Side-chain requirements of a nanobody designed against a bacterial DUF493 domain-containing protein

The target is a bacterial DUF493 domain-containing protein, or one domain of it, with the sequence: MDGHDPKDLLDFPCHYQFKAIGLADDSFRDGIVAAAGKITPVPEDAIKCSPSGKGTYQSVSLLLTLHNYQQLTDIYAAMRLVAGLKMLL

The starting binder is a nanobody with the sequence: EVQLLESGGGEVQPGGSLRLSCAASGFTFVLSTLSWYRQAPGKQREWVSVIAVPDVATYAESVKGRFTISRDNAKNTLYLQMSSLRAEDTAVYYCAKLDLQGFSTRNYWGQGTLVTVKP

The predicted pose of the binder on its target:
């Protein structure tokens, strides 16, 4: 049974995938990348986009190296505010 | 082994409320993205809600304001509080755990719990 703080359960640095689904336009994709970029570098090979919802939406996946738990929570908080967001995984 | 077991389904009148539970084991619950999906007879399974780390929740437009996803990390249990239920909410509801390996994505699924909103 866990009783541990989530901060203590991850071994940092680690690779973590963020996945956001939203409007299938460049402004949503760029907004997600910019949001994460406020917290950690987002190189081009860390980004994968694909169509979702019969092309109405897109999936933007970011596979990022995180150095601490605060980066994880900060990236989620920033992505949550991106215009056009429908689902954040 | 990842295990997800839904419960709390049943019959309810329109406008009523239900709380679904999903007991989970076999993975680090507090660090996982967990979700609810539903499938009405003859329809494709559709996303309802997801809760990411630590507790960032998003909802399908059709349920926003009526459903609340939450979890109890001490009990390894995911919840869906459903209110203002409508006939179109009738479906089998599934708990899901997201598994991410690189850019690959898949869900582990529970067996489902039936919710019926009767006229």
């Amino acid at each position: 049974m866990d009783g541990h703080d989530p901060k203590d359960l991850l071994d940092f640095p680690c690779h973590y995938q963020f996945k956001a689904i939203g409007l299938a336009d460049d402004s949503f994709r760029d907004g997600i990348v910019a949001a994460a970029g406020k917290i950690t570098p987002v190189p081009e090979d860390a980004i994968k986009c694909s169509p979702s919802g019969k092309g109405t939406y897109q999936s933007v996946s970011l596979l990022l190296t995180l150095h601490n738990y605060q980066q994880l929570t900060d990236i989620y908080a920033a992505m949550r505010l991106v215009a056009g967001l429908k689902m954040l995984l | 082994e990842v295990q997800l077991l839904e419960s709390g389904g049943g019959e309810v009148q329109p406008g009523g409320s239900l709380r679904l539970s999903c007991a989970a084991s076999g993975f680090t619950f507090v660090l996982s993205t967990l979700s609810w999906y539903r499938q009405a007879p003859g329809k494709q399974r559709e996303w309802v809600s997801v809760i990411a780390v630590p507790d960032v929740a998003t909802y399908a437009e059709s349920v926003k304001g009526r459903f609340t996803i939450s979890r109890d990390n001490a009990k390894n249990t995911l919840y869906l509080q459903m209110s203002s239920l409508r006939a179109e909410d009738t479906a089998v509801y599934y708990c899901a755990k997201l598994d991410l390996q690189g850019f690959s994505t898949r869900n582990y699924w529970g067996q489902g719990t039936l919710v019926t909103v009767k006229p």

The site combines helices and strands. The binder's CDR1 covers target Pro6, Leu9 and Leu10, while CDR2 spans helical Thr73 and Tyr76 and the target's terminal strand, Met87 to Leu89. CDR3 reaches target Gln17 and Lys48. All structures and binding effects described here are computed, and none is an experimental finding. Each mutant of the binder is made from, and compared with, the best design so far.

The first mutation, Phe103 to Gly, removes a CDR3 ring that rests on target Lys48 and Ser61. It is predicted to be neutral and is not kept. Glycine only grazes target Lys19, so the ring's contacts appear dispensable.

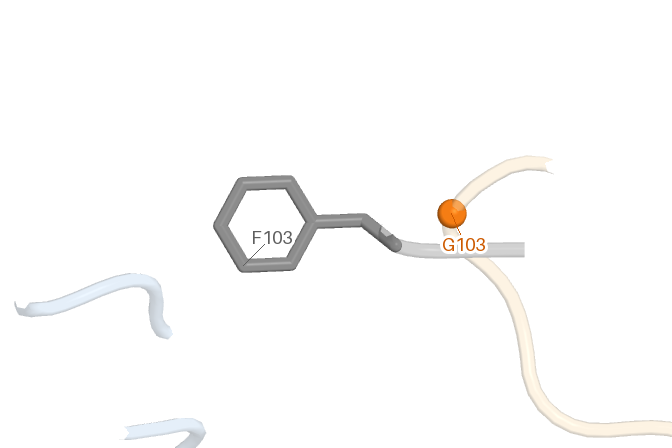
Phe103 to Gly, with the old binder overlaid on the new pose, the old side chain gray and the new residue orange; target residues, blue in close-ups, are too distant to appear. Each close-up shows one of several predicted models, with close polar atoms joined by dashes; the text counts only contacts that most of the models share.

Val53 to Leu lengthens a CDR2 side chain that scarcely reaches target Tyr16, Leu72 and Tyr76. Predicted affinity increases, and Leu53 is carried forward. It packs against target Pro6, Tyr16 and Leu72, probably filling hydrophobic space that valine leaves open.

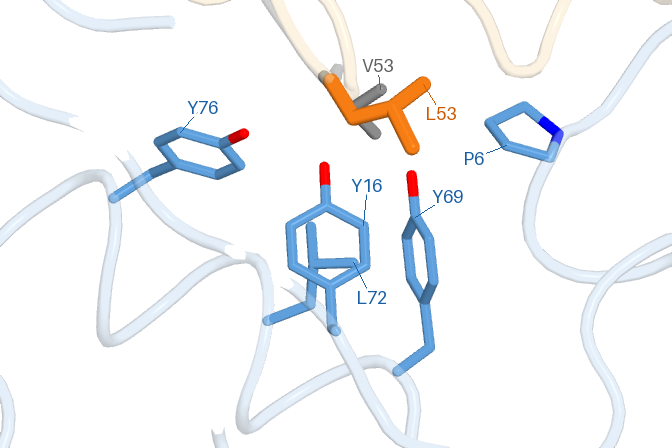
Val53 to Leu among target Pro6, Tyr16, Tyr69, Leu72 and Tyr76.

In CDR3, Thr105 to Glu replaces a residue lying against target Lys19. Predicted affinity is essentially unchanged, and threonine stays. Glutamate forms a salt bridge with the lysine, but lost contacts with target His4 and Asp5 may offset it.

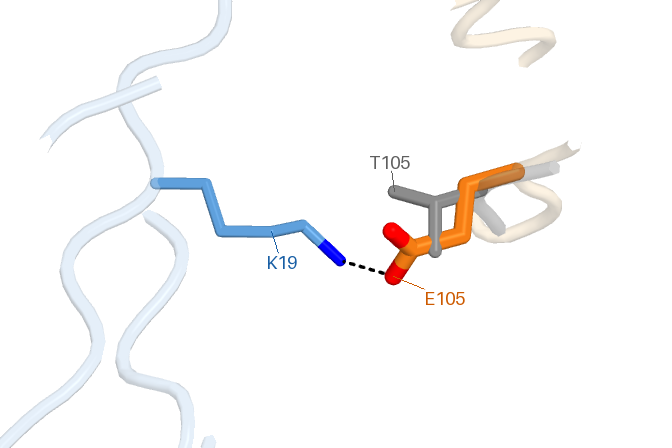
Thr105 to Glu beside target Lys19.

Leu98 to Ile moves the branch point of a CDR3 side chain touching target Leu89. This mutant is far superior by the score and becomes the best design so far. Isoleucine touches the same residue, so the contacts do not explain the gain.

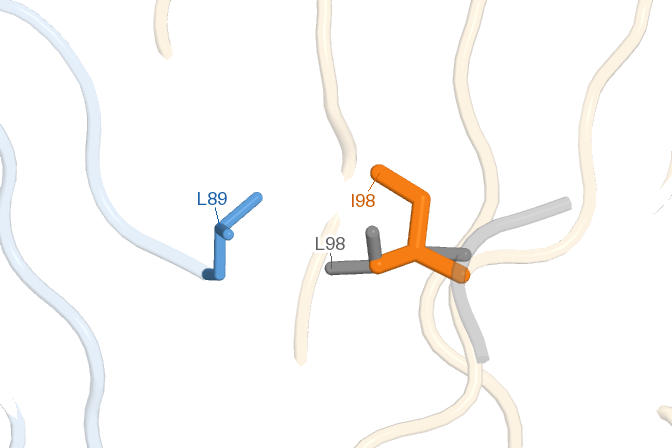
Leu98 to Ile beside target Leu89.

Ser104 to Asp adds a charge at a CDR3 position with no stable target contact. The computed effect is neutral, and serine is retained. Aspartate likewise finds no partner, which probably accounts for the indifference.

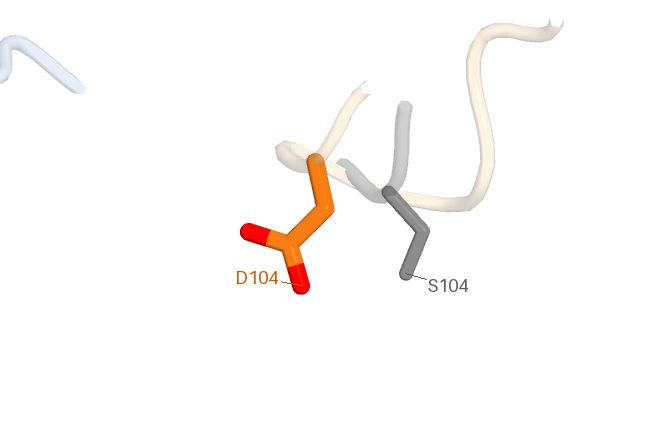
Ser104 to Asp, with no target residue near enough to draw.

Leu31 to Tyr and Leu100 to Asn are made together. In CDR1, Leu31 covers target Pro6, Leu9 and Leu10; in CDR3, Leu100 meets target Gln17, Lys19 and Leu89. The pair is computed to be unfavorable and is dropped. The pose shifts: Tyr31 lies on target Leu10 and Tyr69, Asn100 contacts target Tyr16 and hydrogen-bonds to the Gln17 backbone, and binder Val30 leaves target Asp5, Pro6 and Leu9. The new bonds apparently do not repay the lost packing, though either mutation could be responsible.

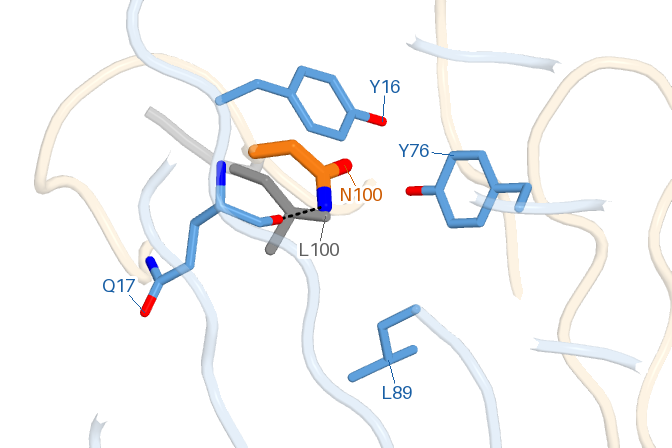
Leu100 to Asn near target Tyr16, Gln17, Tyr76 and Leu89, with the old binder overlaid on the new pose.

Gly102 to Tyr places a ring on a CDR3 residue whose backbone hydrogen-bonds to target Gln17. The mutant is equivalent by the score and is not adopted. Tyrosine only brushes Gln17, suggesting that this bond is not essential.

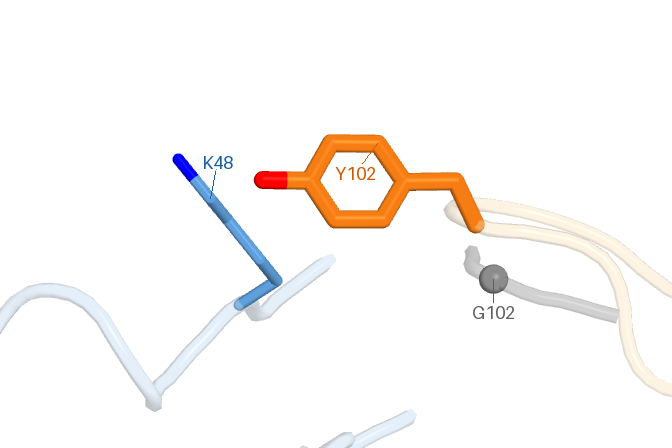
Gly102 to Tyr near target Lys48, with the old binder overlaid on the new pose.

Leu31 to Ile reshapes the side chain over target Pro6, Leu9 and Leu10. It is predicted to be neutral, so leucine remains. Contacts with target His4 and Asp5 are lost elsewhere, but isoleucine covers the same patch, which seems to accept either isomer.

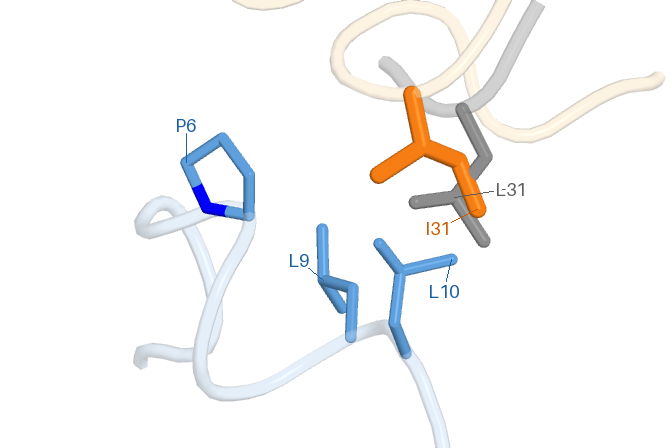
Leu31 to Ile beside target Pro6, Leu9 and Leu10.

Thr58 to Ile and Tyr59 to Trp alter neighbors in CDR2. Thr58 contacts target Met87 and hydrogen-bonds to the Leu88 backbone, while Tyr59 grazes target Lys86. Predicted affinity decreases sharply, and both are discarded. No reliable pose emerges. Isoleucine's lack of a hydroxyl is a plausible cause, but the larger ring at 59 could also contribute.

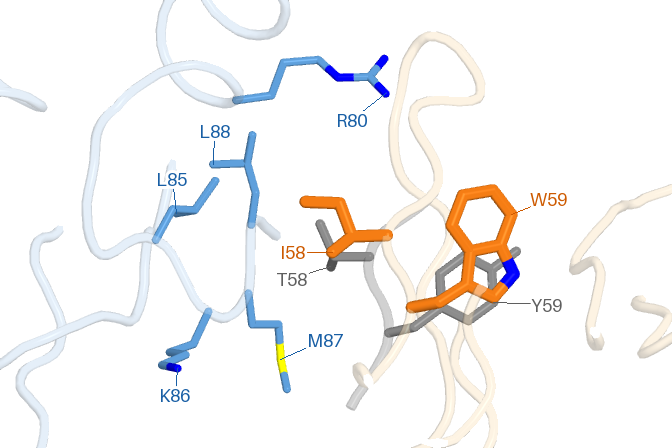
Thr58 to Ile and Tyr59 to Trp, with target Arg80 and Leu85 through Leu88.

Thr58 to Glu changes only the threonine facing target Met87 and Leu88. This mutant is expected to be a much weaker binder and is rejected. Its placement is again uncertain. A long, charged side chain probably suits this strand poorly, and a carboxylate cannot donate a hydrogen bond as threonine can.

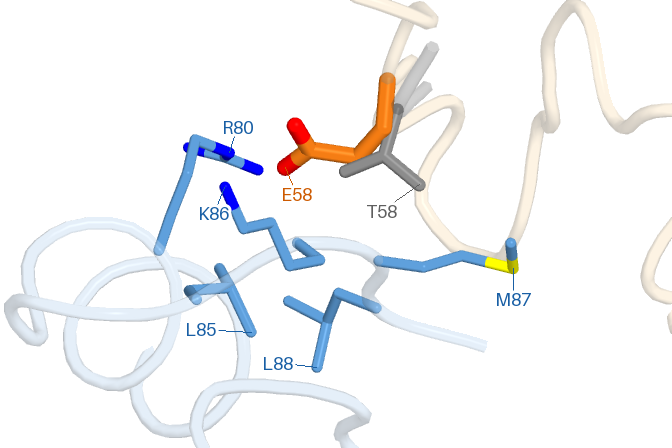
Thr58 to Glu, with target Arg80 and Leu85 through Leu88.

The next mutant combines Ala57 to Thr with Phe103 to Gly. The Ala57 backbone in CDR2 hydrogen-bonds to target Arg80, and Phe103 here touches target Lys48, Ser61 and Leu63. Predicted affinity holds level, and neither is kept. Gly103 has no lasting contact, while Thr57 preserves the Arg80 bond, presumably because it involves the binder's main chain.

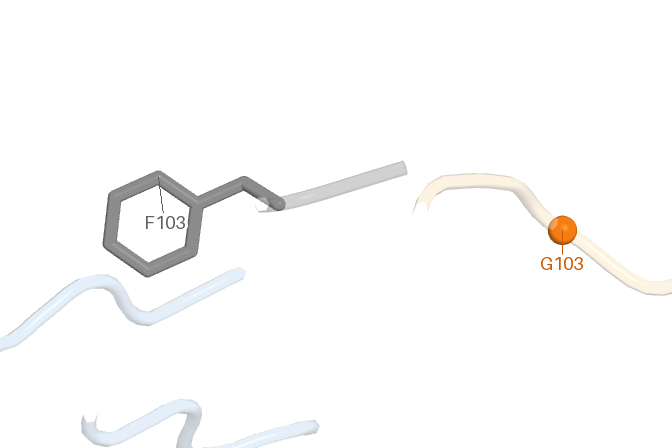
Phe103 to Gly, with the old binder overlaid on the new pose and no target residue in range.

Val50 to Leu enlarges a CDR2 residue seated on target Leu89. The mutation is predicted to be deleterious, and valine stays. Leucine touches target Met87 as well as Leu89, but binder Ala57, Thr58 and Asn73 lose their hydrogen bonds to the target. The extra bulk may hold the surfaces apart.

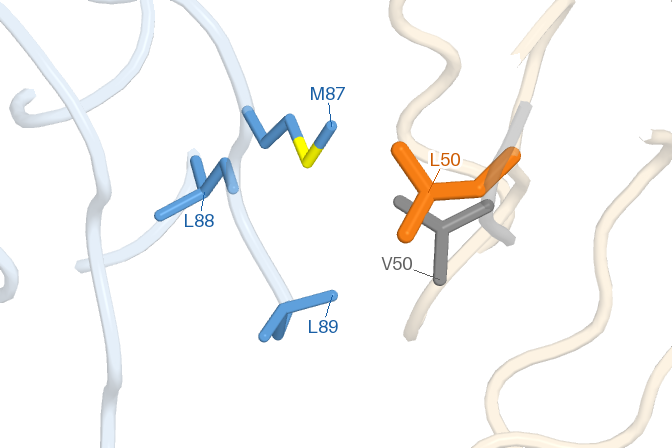
Val50 to Leu beside target Met87, Leu88 and Leu89.

Val50 to Leu, over target Leu89, is then paired with Val30 to Ile, at a CDR1 position contacting target His4, Asp5, Pro6 and Leu9. The combination is far inferior by the score and is dropped. Ile30 keeps those partners and Leu50 again reaches target Met87, but binder Asn73 leaves target His4. Since Leu50 alone costs less, Ile30 appears to add a penalty in this setting, perhaps through crowding.

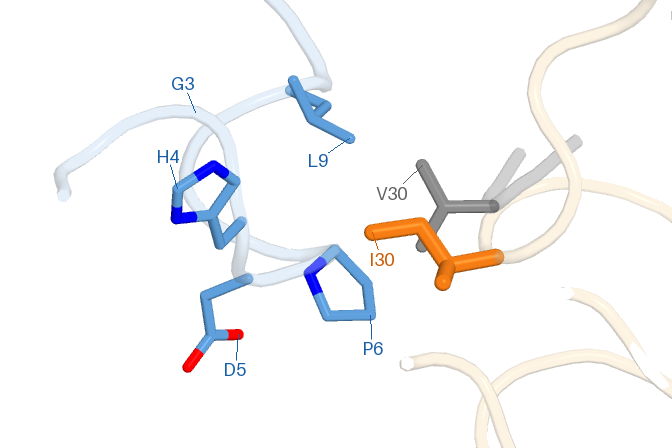
Val30 to Ile, with target Gly3 through Pro6 and Leu9.

Val30 to Ala shortens that same valine, while Thr58 to Tyr replaces the threonine bonded to the target's Leu88 backbone. The mutant is expected to be a weaker binder and is not retained. Ala30 holds only target Pro6; Tyr58 lies along target Lys86 to Leu88 without the hydrogen bond, and binder Ala57 loses its bond to target Arg80. Either reduced packing or the missing bonds could explain the decline.

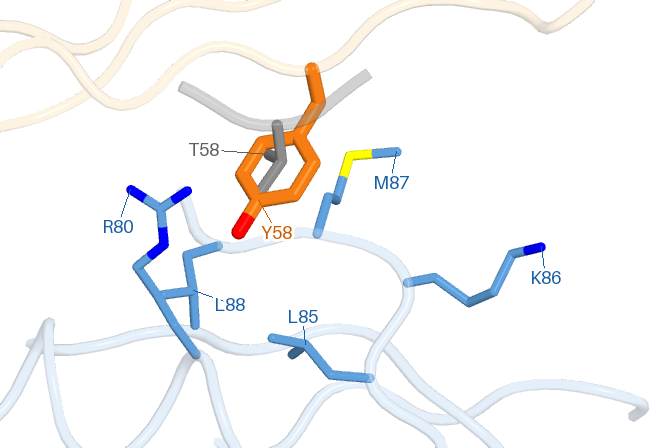
Thr58 to Tyr, with target Arg80 and Leu85 through Leu88.

Leu53 to Tyr puts an aromatic ring where leucine meets target Pro6, Tyr16 and Leu72. It is computed to be strongly unfavorable, so leucine is kept. Tyrosine contacts target Leu10, Tyr16 and Leu72 and hydrogen-bonds to the Pro6 backbone, but binder Val30 and Leu31 both lose that proline. The ring probably overfills the space and displaces CDR1.

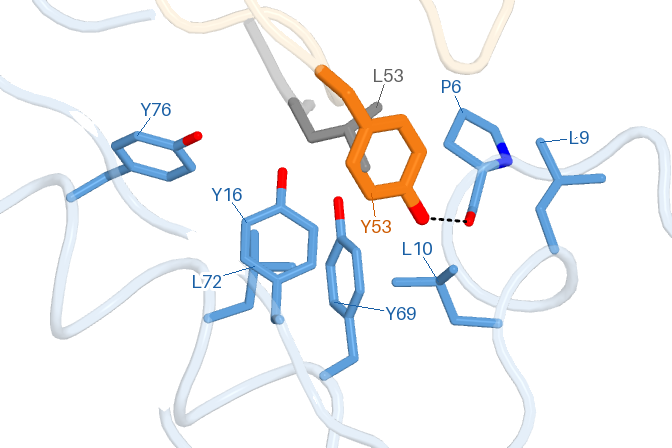
Leu53 to Tyr among target Pro6, Leu9, Leu10, Tyr16, Tyr69, Leu72 and Tyr76.

Pro54 to Ala accompanies Thr105 to Glu. The CDR2 proline rests on target Thr73, and the threonine now only skims target Lys19. The pair is predicted to be beneficial and gives the new best design so far. Ala54 lightly touches target Tyr69, Leu72 and Thr73, Glu105 forms a salt bridge with target Lys19, and binder Ile98 leaves target Leu89. Removing proline may relax the loop, but Glu105 was neutral in a different background, so neither mutation can take sole credit.

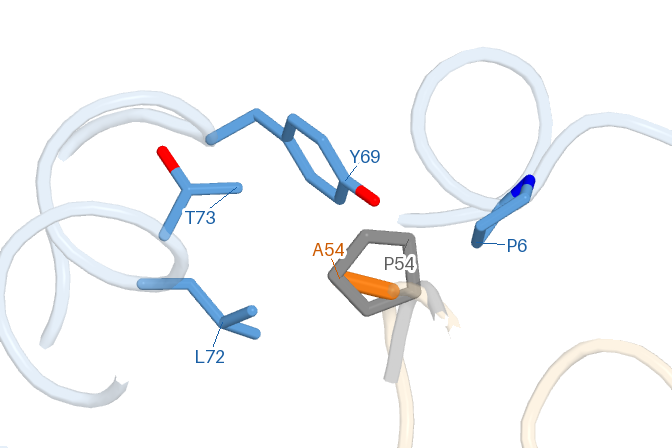
Pro54 to Ala near target Pro6, Tyr69, Leu72 and Thr73.

Phe103 to Gly is combined with Ser104 to Asp. The ring now lies against target Ala46, Lys48, Ser61 and Leu63, and the serine just reaches target Gln17. Predicted affinity increases, and both are kept. Neither new residue makes a stable target contact; the backbone of binder Leu100 gains a hydrogen bond to target Lys19, while binder Gly102 loses its bond to target Gln17. Each mutation was neutral alone in an earlier design, so the gain may reflect a CDR3 rearrangement that depends on context.

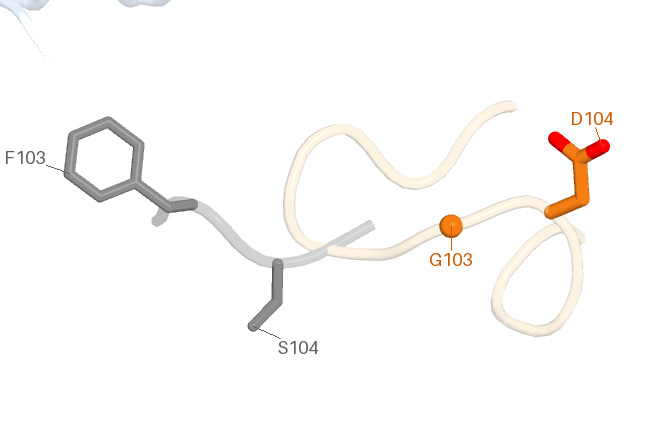
Phe103 to Gly and Ser104 to Asp, with the old binder overlaid on the new pose and no target residue in range.

The best design overall carries Leu53, Ala54, Ile98, Gly103, Asp104 and Glu105. It is far superior to the start by the score, and its interface is confidently predicted. Its sequence is: EVQLLESGGGEVQPGGSLRLSCAASGFTFVLSTLSWYRQAPGKQREWVSVIALADVATYAESVKGRFTISRDNAKNTLYLQMSSLRAEDTAVYYCAKIDLQGGDERNYWGQGTLVTVKP

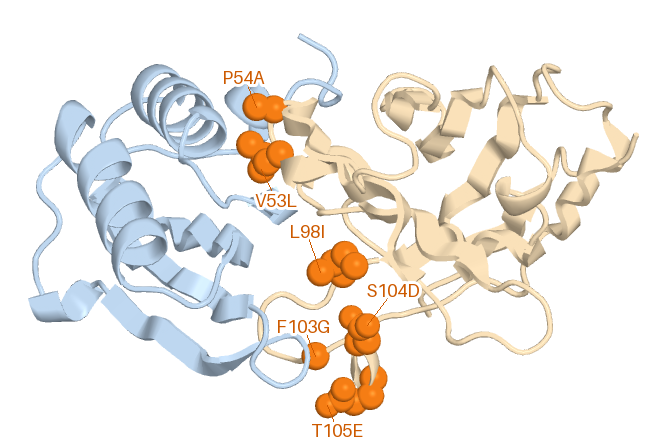
The final complex, with the target pale blue, the binder pale orange and the mutated side chains as orange spheres.

The predictions favor a binder with closely fitted aliphatic side chains: Val30 and leucine or isoleucine at 31 over target Pro6 and Leu9, Val50 on target Leu89, and Leu53 among target Pro6, Tyr16 and Leu72. They also favor Thr58, bonded to the backbone of the target's terminal strand, and Ile98, for reasons the contacts do not reveal. Binder Ala54 with Glu105, and Gly103 with Asp104, are favored as pairs, and CDR3 needs no ring at 103. The changes to avoid are added bulk at binder position 50, especially together with 30, tyrosine at 53, Tyr31 combined with Asn100, and replacement of Thr58. On this target, new contacts are generally not predicted to help when they displace CDR1 or cost the hydrogen bonds of CDR2.